Substitutions in a minibinder against an Rv3369-family enzyme

The target is a PPOX class probable F420-dependent enzyme of the Rv3369 family, from Actinomycetes.

Target sequence: MDTTLGDRLERERNAWLCTVRPDGSPHVTPVWFVYRENTWWIGSSERNRKVRNMINDPRVSLALEDGMAPVVAEGLATVHEGDFPEDVVAAFAAKYDGWDVTETWAGEGARVLVEVRMTKWLLSGVAQ

Starting binder: MTPKSNLSPGESVAFFREAAPRGERIHEEYRQGRTIPELKAEFRAAYAAEYDEETVDDTFDDVLDFRP

Predicted structure:
Amino acid sequence: MDTTLGDRLERERNAWLCTVRPDGSPHVTPVWFVYRENTWWIGSSERNRKVRNMINDPRVSLALEDGMAPVVAEGLATVHEGDFPEDVVAAFAAKYDGWDVTETWAGEGARVLVEVRMTKWLLSGVAQ
Amino acid sequence: MTPKSNLSPGESVAFFREAAPRGERIHEEYRQGRTIPELKAEFRAAYAAEYDEETVDDTFDDVLDFRP
């Protein structure tokens, strides 16, 4: 992995996540994430459209925000409903100012942790 | 005009960007004791003319995920 790519994944706070709706159409939303060992981790809730989409069809795409130095990736999602690796939880807290990715707000639904295993880097941060 | 549904990627980005300032208020109001159903109902009312209910609800849930 390019050292510049690794630095961006560590420091950049937002990525765009594309998931597949049941009818095949795309859903795109920003997410917070941590990237570790060829894996993106995303916290969400069981009710969220992106989570329901990933349970139905695990194919996802991810992109960082700067289209002039694009990072675009594809992966396969696994949704975890209550077994949250402590090191991943700690990584979210370190990156996002103490954020507890597992904390549920009343009325939100149960928290989940999404594991996206990388299958392909489409663009890795070199401008075209 | 019929409320929009099944937004394209560009439309989804645009709606999220439009809604993000309300999301910041939603987080603060929740911490001050308002409930998620109340906040969701207000969010629906704000966008019902432009987007169908499913699209609005999906965006609310996405905006809610952006909370420290």
């Amino acid at each position: 992995m390019d050292t510049t790519l690794g630095d961006r994944l560590e420091r950049e706070r937002n990525a765009w996540l594309c998931t597949v709706r049941p009818d095949g159409s795309p859903h795109v939303t920003p997410v917070w994430f941590v990237y570790r060992e060829n894996t993106w981790w995303i916290g969400s809730s069981e009710r969220n459209r992106k989570v329901r989409n990933m349970i139905n069809d695990p194919r996802v795409s991810l992109a960082l925000e700067d289209g002039m130095a694009p990072v675009v990736a594809e992966g396969l999602a696994t949704v975890h409903e209550g077994d949250f690796p402590e090191d991943v939880v700690a990584a979210f807290a370190a990156k996002y100012d103490g954020w507890d990715v597992t904390e549920t707000w009343a009325g939100e639904g149960a928290r989940v942790l999404v594991e996206v295993r990388m299958t392909k880097w489409l663009l890795s941060g070199v401008a075209q | 005009m019929t409320p929009k549904s099944n937004l394209s990627p560009g439309e989804s980005v645009a709606f999220f960007r439009e809604a993000a300032p309300r999301g910041e208020r939603i987080h603060e109001e929740y911490r001050q004791g308002r409930t998620i159903p109340e906040l969701k109902a207000e969010f629906r009312a704000a966008y019902a003319a432009e987007y169908d209910e499913e699209t609005v609800d999906d965006t609310f849930d996405d905006v809610l995920d952006f909370r420290p």

All structures here are modeled, so every effect on binding is a prediction, not a measurement.

Round 1 makes Ile36Leu, Asp58Glu and Arg67Lys in the starting binder, and the variant ranks lower than this parent. In the parent, Ile36 rests on target Gly107, Asp58 forms salt bridges with target Arg49 and Arg52, and Arg67 engages target Glu103, Trp105 and Glu108. The variant cannot be placed reliably despite unchanged charges, suggesting that side-chain geometry matters.

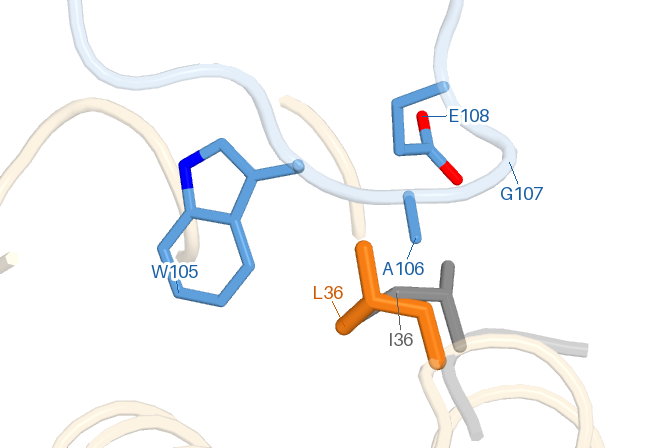
Ile36Leu beside target Trp105 to Glu108, with the old side chain gray, the new one orange and target residues blue. Dashes in these pictures mark polar contacts in a single prediction; the text counts only contacts that most of the models share.

Round 2 combines Phe16Tyr, Tyr30Asn and Asp58Glu, and scores far below the parent. Binder Phe16 ordinarily lies against target Pro30, while Tyr30 meets target Trp105 and hydrogen-bonds to the Ala106 backbone. Asparagine lacks tyrosine's ring and reach, a plausible cost, but with three changes and no dependable pose the cause stays open.

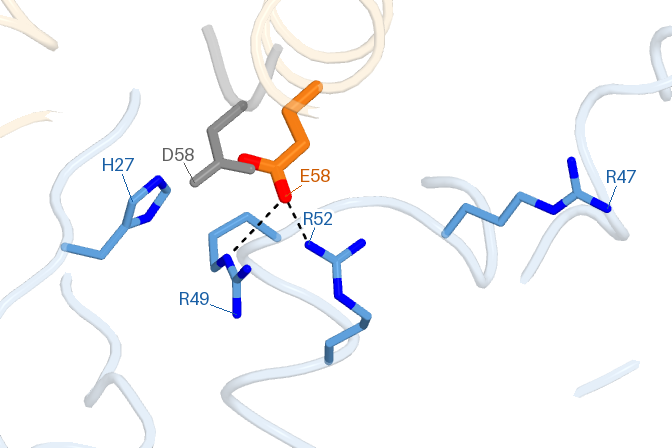
Asp58Glu near target Arg47, Arg49 and Arg52.

Leu7Gln, in round 3, is computed to be unfavorable. This binder loop leucine only grazes target Arg21 and Pro26, so the contacts do not explain why the variant's placement becomes uncertain.

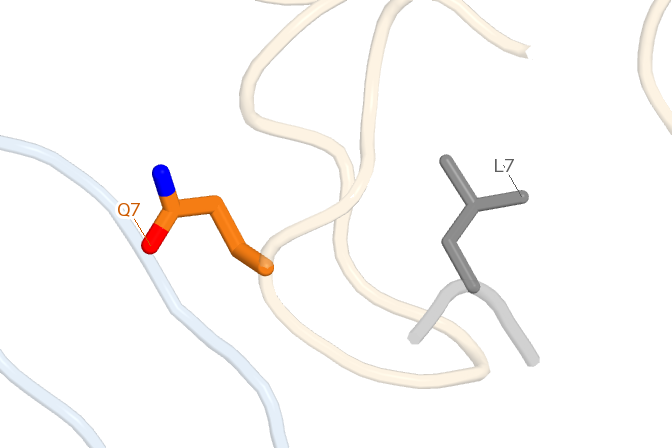
Leu7Gln laid onto the parent's pose, with no target residue near enough to draw.

Round 4 pairs Ile36Met with Glu54Lys and is strongly disfavored by the calculation. Glu54, in the binder's third helix, makes a salt bridge with target Arg49, and lysine would put like charges together. That may be why no clear pose emerges, though the methionine near target Gly107 could contribute.

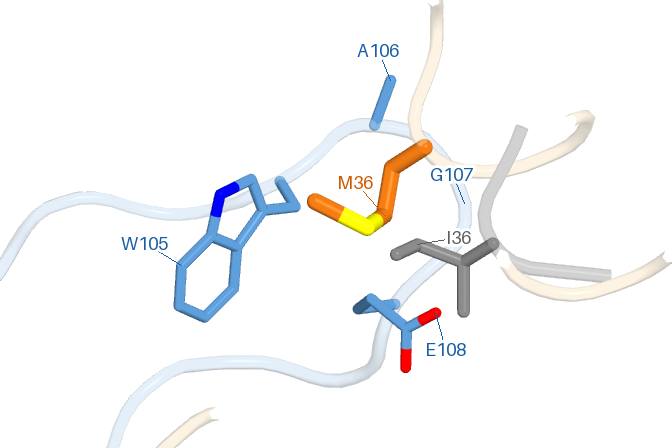
Ile36Met beside target Trp105, Ala106, Gly107 and Glu108.

With His27Lys and Phe66Gln, round 5 ranks higher and becomes the parent. Lys27, in the binder's first helix, leans on target Trp105 as the histidine did. In the binder's tail, Gln66 keeps contact with target Val31 and Trp32 but gives up Pro30, and binder Leu64 parts from target Glu108. These contacts do not explain the gain, and neither substitution can be credited alone.

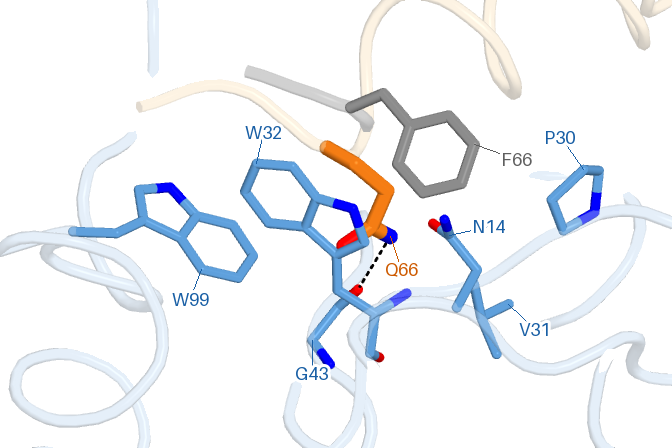
Phe66Gln beside target Pro30, Val31 and Trp32.

Round 6 introduces Pro9Lys and Phe16Trp, and is inferior by the score. Binder Trp16 still covers target Pro30, which Gln66 now also touches. However, Pro9 nestled against target Pro26 and Val28, whereas Lys9 finds no lasting partner. Losing that compact nonpolar contact may account for the decline.

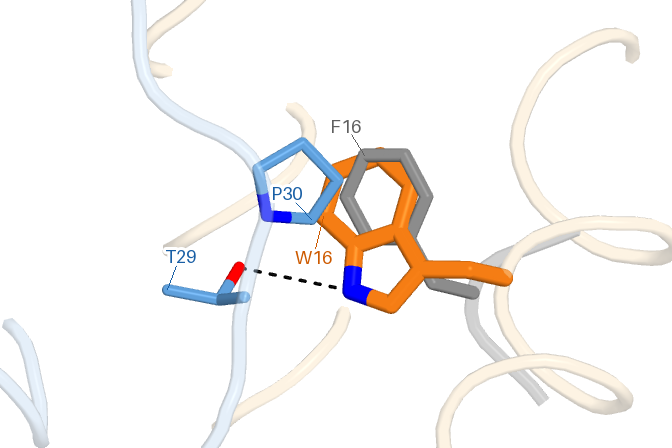
Phe16Trp next to target Thr29 and Pro30.

In round 7, Gln66Phe and Arg67Phe rank far lower. Phe66 spreads across target Asn14, Pro30, Val31 and Trp32, but Phe67 makes no stable contact. The arginine it replaces had hydrogen bonds with target Trp99 and Glu103, packing against Trp105 and Arg111, and a salt bridge with Glu108. The loss of that network probably outweighs the extra packing next door.

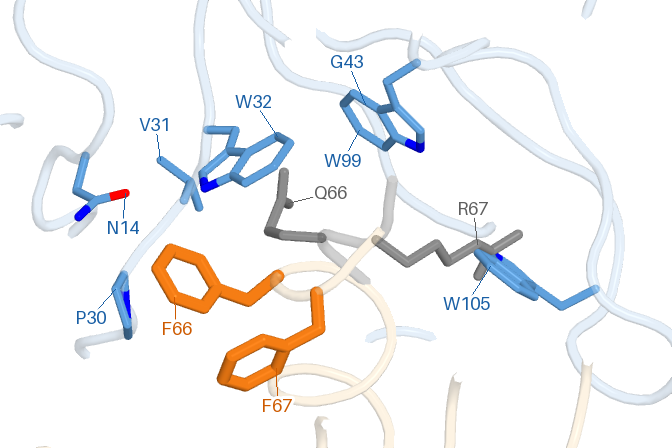
Gln66Phe and Arg67Phe with target Pro30, Trp32, Trp99 and Trp105.

Round 8 brings Tyr30His, Asp65Leu and Arg67Phe, and is computed to be highly unfavorable. Binder Asp65 normally hydrogen-bonds to target Ser44 and pairs with both Lys50 and Arg111 of the target, which leucine cannot do. Arg67 is also gone and the ring facing target Trp105 shrinks, so several losses could explain the absence of a trustworthy pose.

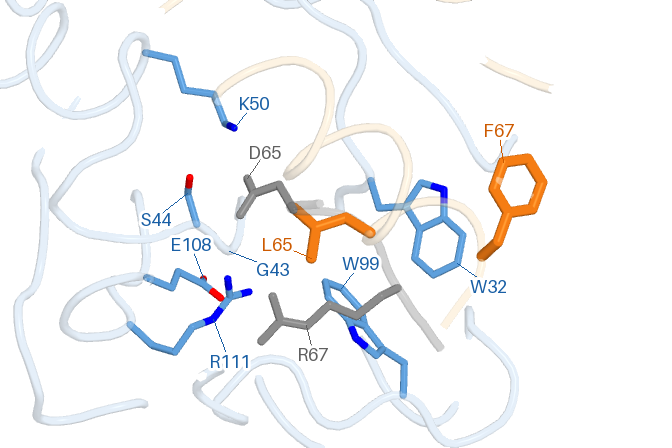
Asp65Leu and Arg67Phe among target Ser44, Lys50, Glu108 and Arg111.

Phe16Trp, Tyr30Arg and Asp65Glu make up round 9, which scores far below the parent. The model settles on no reliable arrangement. Glutamate retains the charge at binder position 65, but its extra carbon may misalign it with target Ser44, Lys50 and Arg111. Removing the Tyr30 ring from target Trp105, or enlarging the ring on target Pro30, could also be responsible.

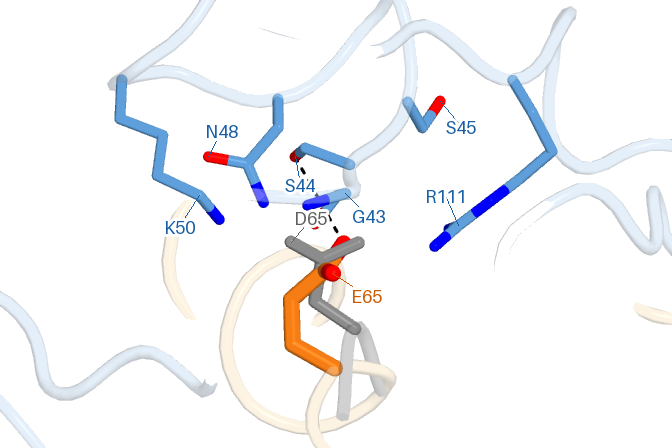
Asp65Glu among target Ser44, Asn48, Lys50 and Arg111.

Round 10 makes the single substitution Ser12Gln, which is favored by the calculation and carried forward. Serine, in the binder's first helix, hardly reaches target Arg21 and Val28. Glutamine hydrogen-bonds to the backbone of target Pro26 and Val28 and lies against target His27. The gain belongs to this one change, probably because the longer side chain brings an amide, both a donor and an acceptor, to the backbone of a target strand.

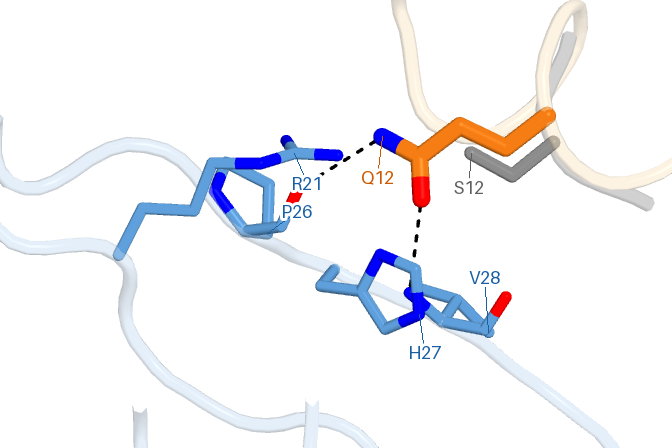
Ser12Gln beside target Arg21, Pro26, His27 and Val28.

Arg67Tyr, in round 11, is far inferior by the score. Tyrosine settles against target Trp32 and abandons the arginine's contacts with target Trp99, Glu103, Trp105 and Glu108, while binder Gln66 loses its packing on Trp32. An uncharged ring seems a poor replacement for a guanidinium group that can both pair with an acid and bond to the backbone of this target loop.

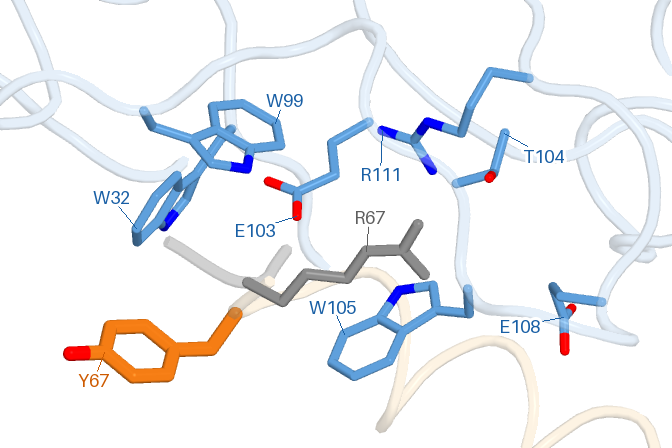
Arg67Tyr with target Trp32, Glu103, Trp105 and Glu108.

Round 12 combines Ile26His, Ile36Leu and Gln66Asp, scores above the parent and replaces it. Binder position 26 has no persistent target contact before or after. In the second helix, Leu36 trades target Gly107 for Trp105 and Glu108, while binder Leu64 leaves Trp105. Asp66 keeps both the packing on target Trp32 and the hydrogen bond to its backbone, but lets go of Val31. The new leucine packing may help, though it is not isolated, and the same substitution was part of the lower-ranking round 1.

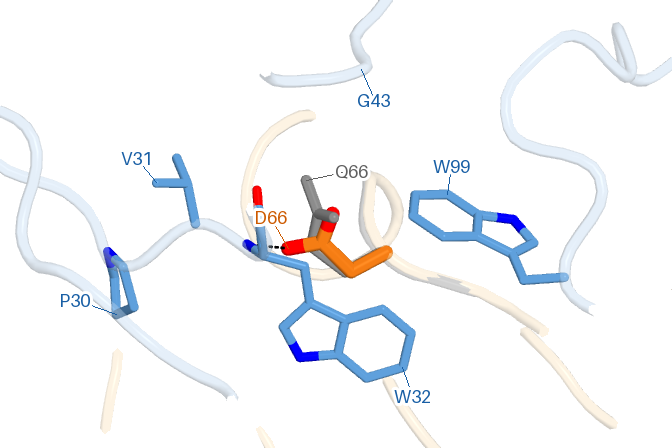
Gln66Asp beside target Pro30, Val31 and Trp32.

In round 13, Arg31Pro is strongly disfavored. Binder Arg31 only brushes target Trp105, so little direct contact is at stake. Proline, however, lacks the backbone hydrogen that a helix uses for bonding. It may distort the first helix beside Tyr30, which would fit the variant's doubtful placement.

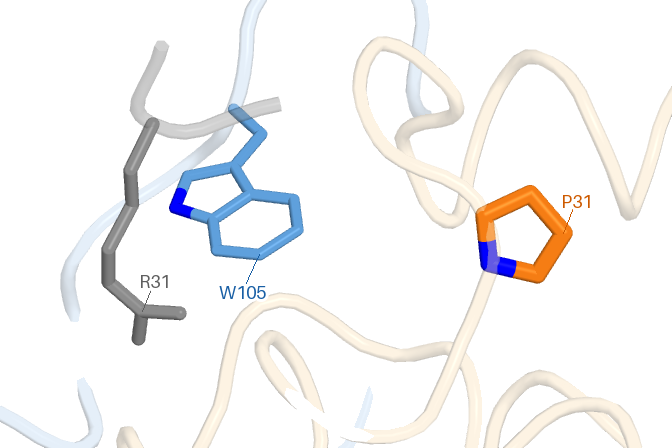
Arg31Pro laid onto the parent's pose, near target Trp105.

Round 14 tries Arg31Ile, Asp65Phe and Pro68Phe, and ranks far lower. No convincing complex is predicted. Phenylalanine at 65 would put a bulky nonpolar ring where aspartate satisfies target Ser44, Asn48, Lys50 and Arg111. That is a likely cost, though the fit of binder Pro68 against target Trp32 and Trp99 is also at risk.

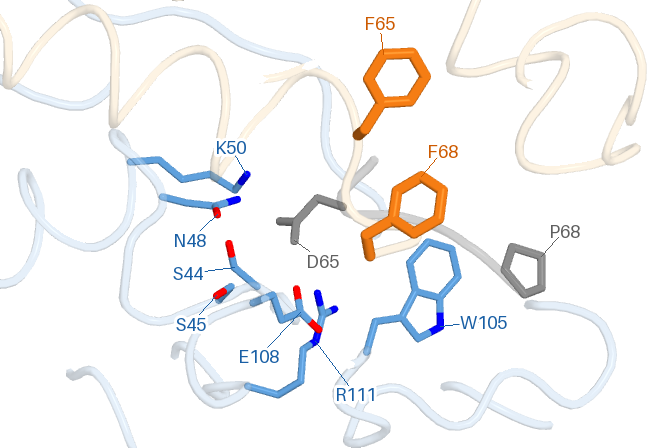
Asp65Phe and Pro68Phe laid onto the parent's pose, with target Ser44, Asn48, Lys50 and Arg111.

The calculation strongly disfavors Gln12Lys in round 15. The parent's glutamine hydrogen-bonds to the backbone of target Pro26 and Val28, and with lysine the pose is no longer dependable. A lysine side chain cannot accept hydrogen bonds and would bring positive charge near target Arg21, so the amide seems to matter and not merely the length.

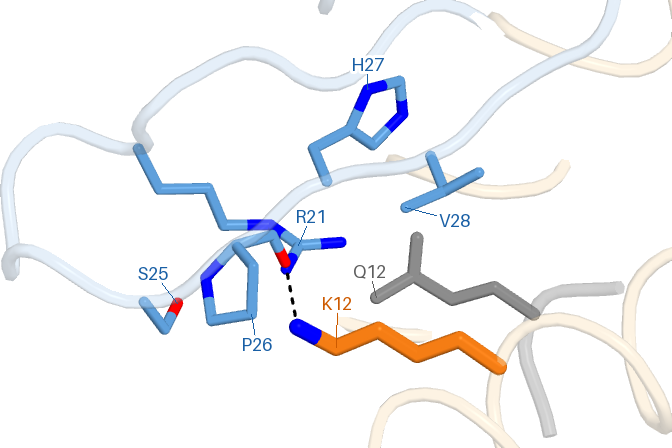
Gln12Lys near target Arg21, Pro26 and Val28.

Round 16 joins Tyr30Trp, Arg31Lys and Arg67Pro, and scores far below the parent. Tryptophan lacks the hydroxyl with which Tyr30 can bond to the backbone of target Ala106, and proline cannot reproduce the polar contacts of Arg67 with target Glu103 and Glu108. Either loss might explain why the binder has no well-defined position.

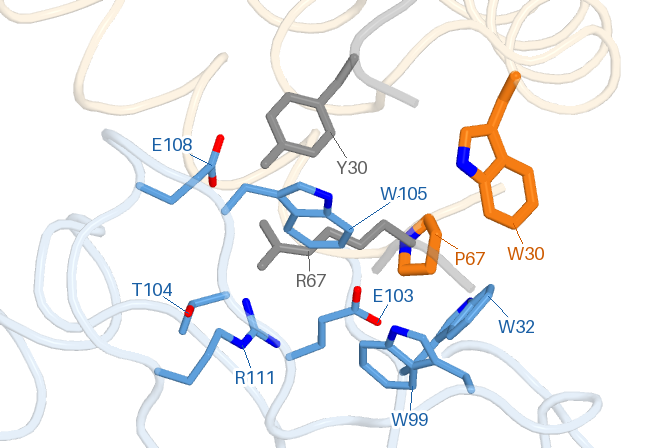
Arg67Pro and Tyr30Trp with target Glu103, Trp105, Glu108 and Arg111.

The best design overall is the parent from round 12, which ranks far higher than the start and has a confidently predicted interface. It carries Ser12Gln, Ile26His, His27Lys, Ile36Leu and Phe66Asp, the last by way of glutamine.

Final binder: MTPKSNLSPGEQVAFFREAAPRGERHKEEYRQGRTLPELKAEFRAAYAAEYDEETVDDTFDDVLDDRP

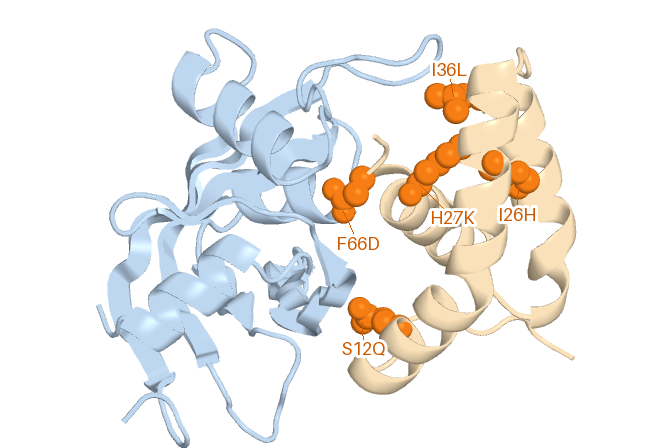
The final complex, with the target pale blue, the binder pale orange and side chains that differ from the start as orange spheres.

Against this target, the predictions favor an acidic third helix facing a basic patch. Binder Glu54 and Asp58 pair with target Arg49, Asp58 also with Arg52, Asp61 with Arg47, Asp62 with Lys50, and Asp65 with Lys50 and Arg111. Every variant that altered one of these acids ranks lower, even with glutamate for aspartate, although each carried other substitutions too.

Around the target's Trp105 loop, the predictions favor arginine at binder position 67 and tyrosine at 30, each combining packing with a hydrogen bond to the target backbone, while Lys27 and Leu36 add contact surface. Along target Pro26 to Trp32, they favor a glutamine amide at binder position 12, the one gain traced to a single substitution. Binder Pro9, Phe16 and Pro68 supply nonpolar packing on this stretch, and position 66 can be small and polar.

The changes to avoid, by these predictions, are aromatic replacements for Arg67, lysine at 12 and proline at helical position 31. Nonpolar side chains at 65 and a reversed charge at 54 also look unfavorable, though that evidence comes only from combined substitutions.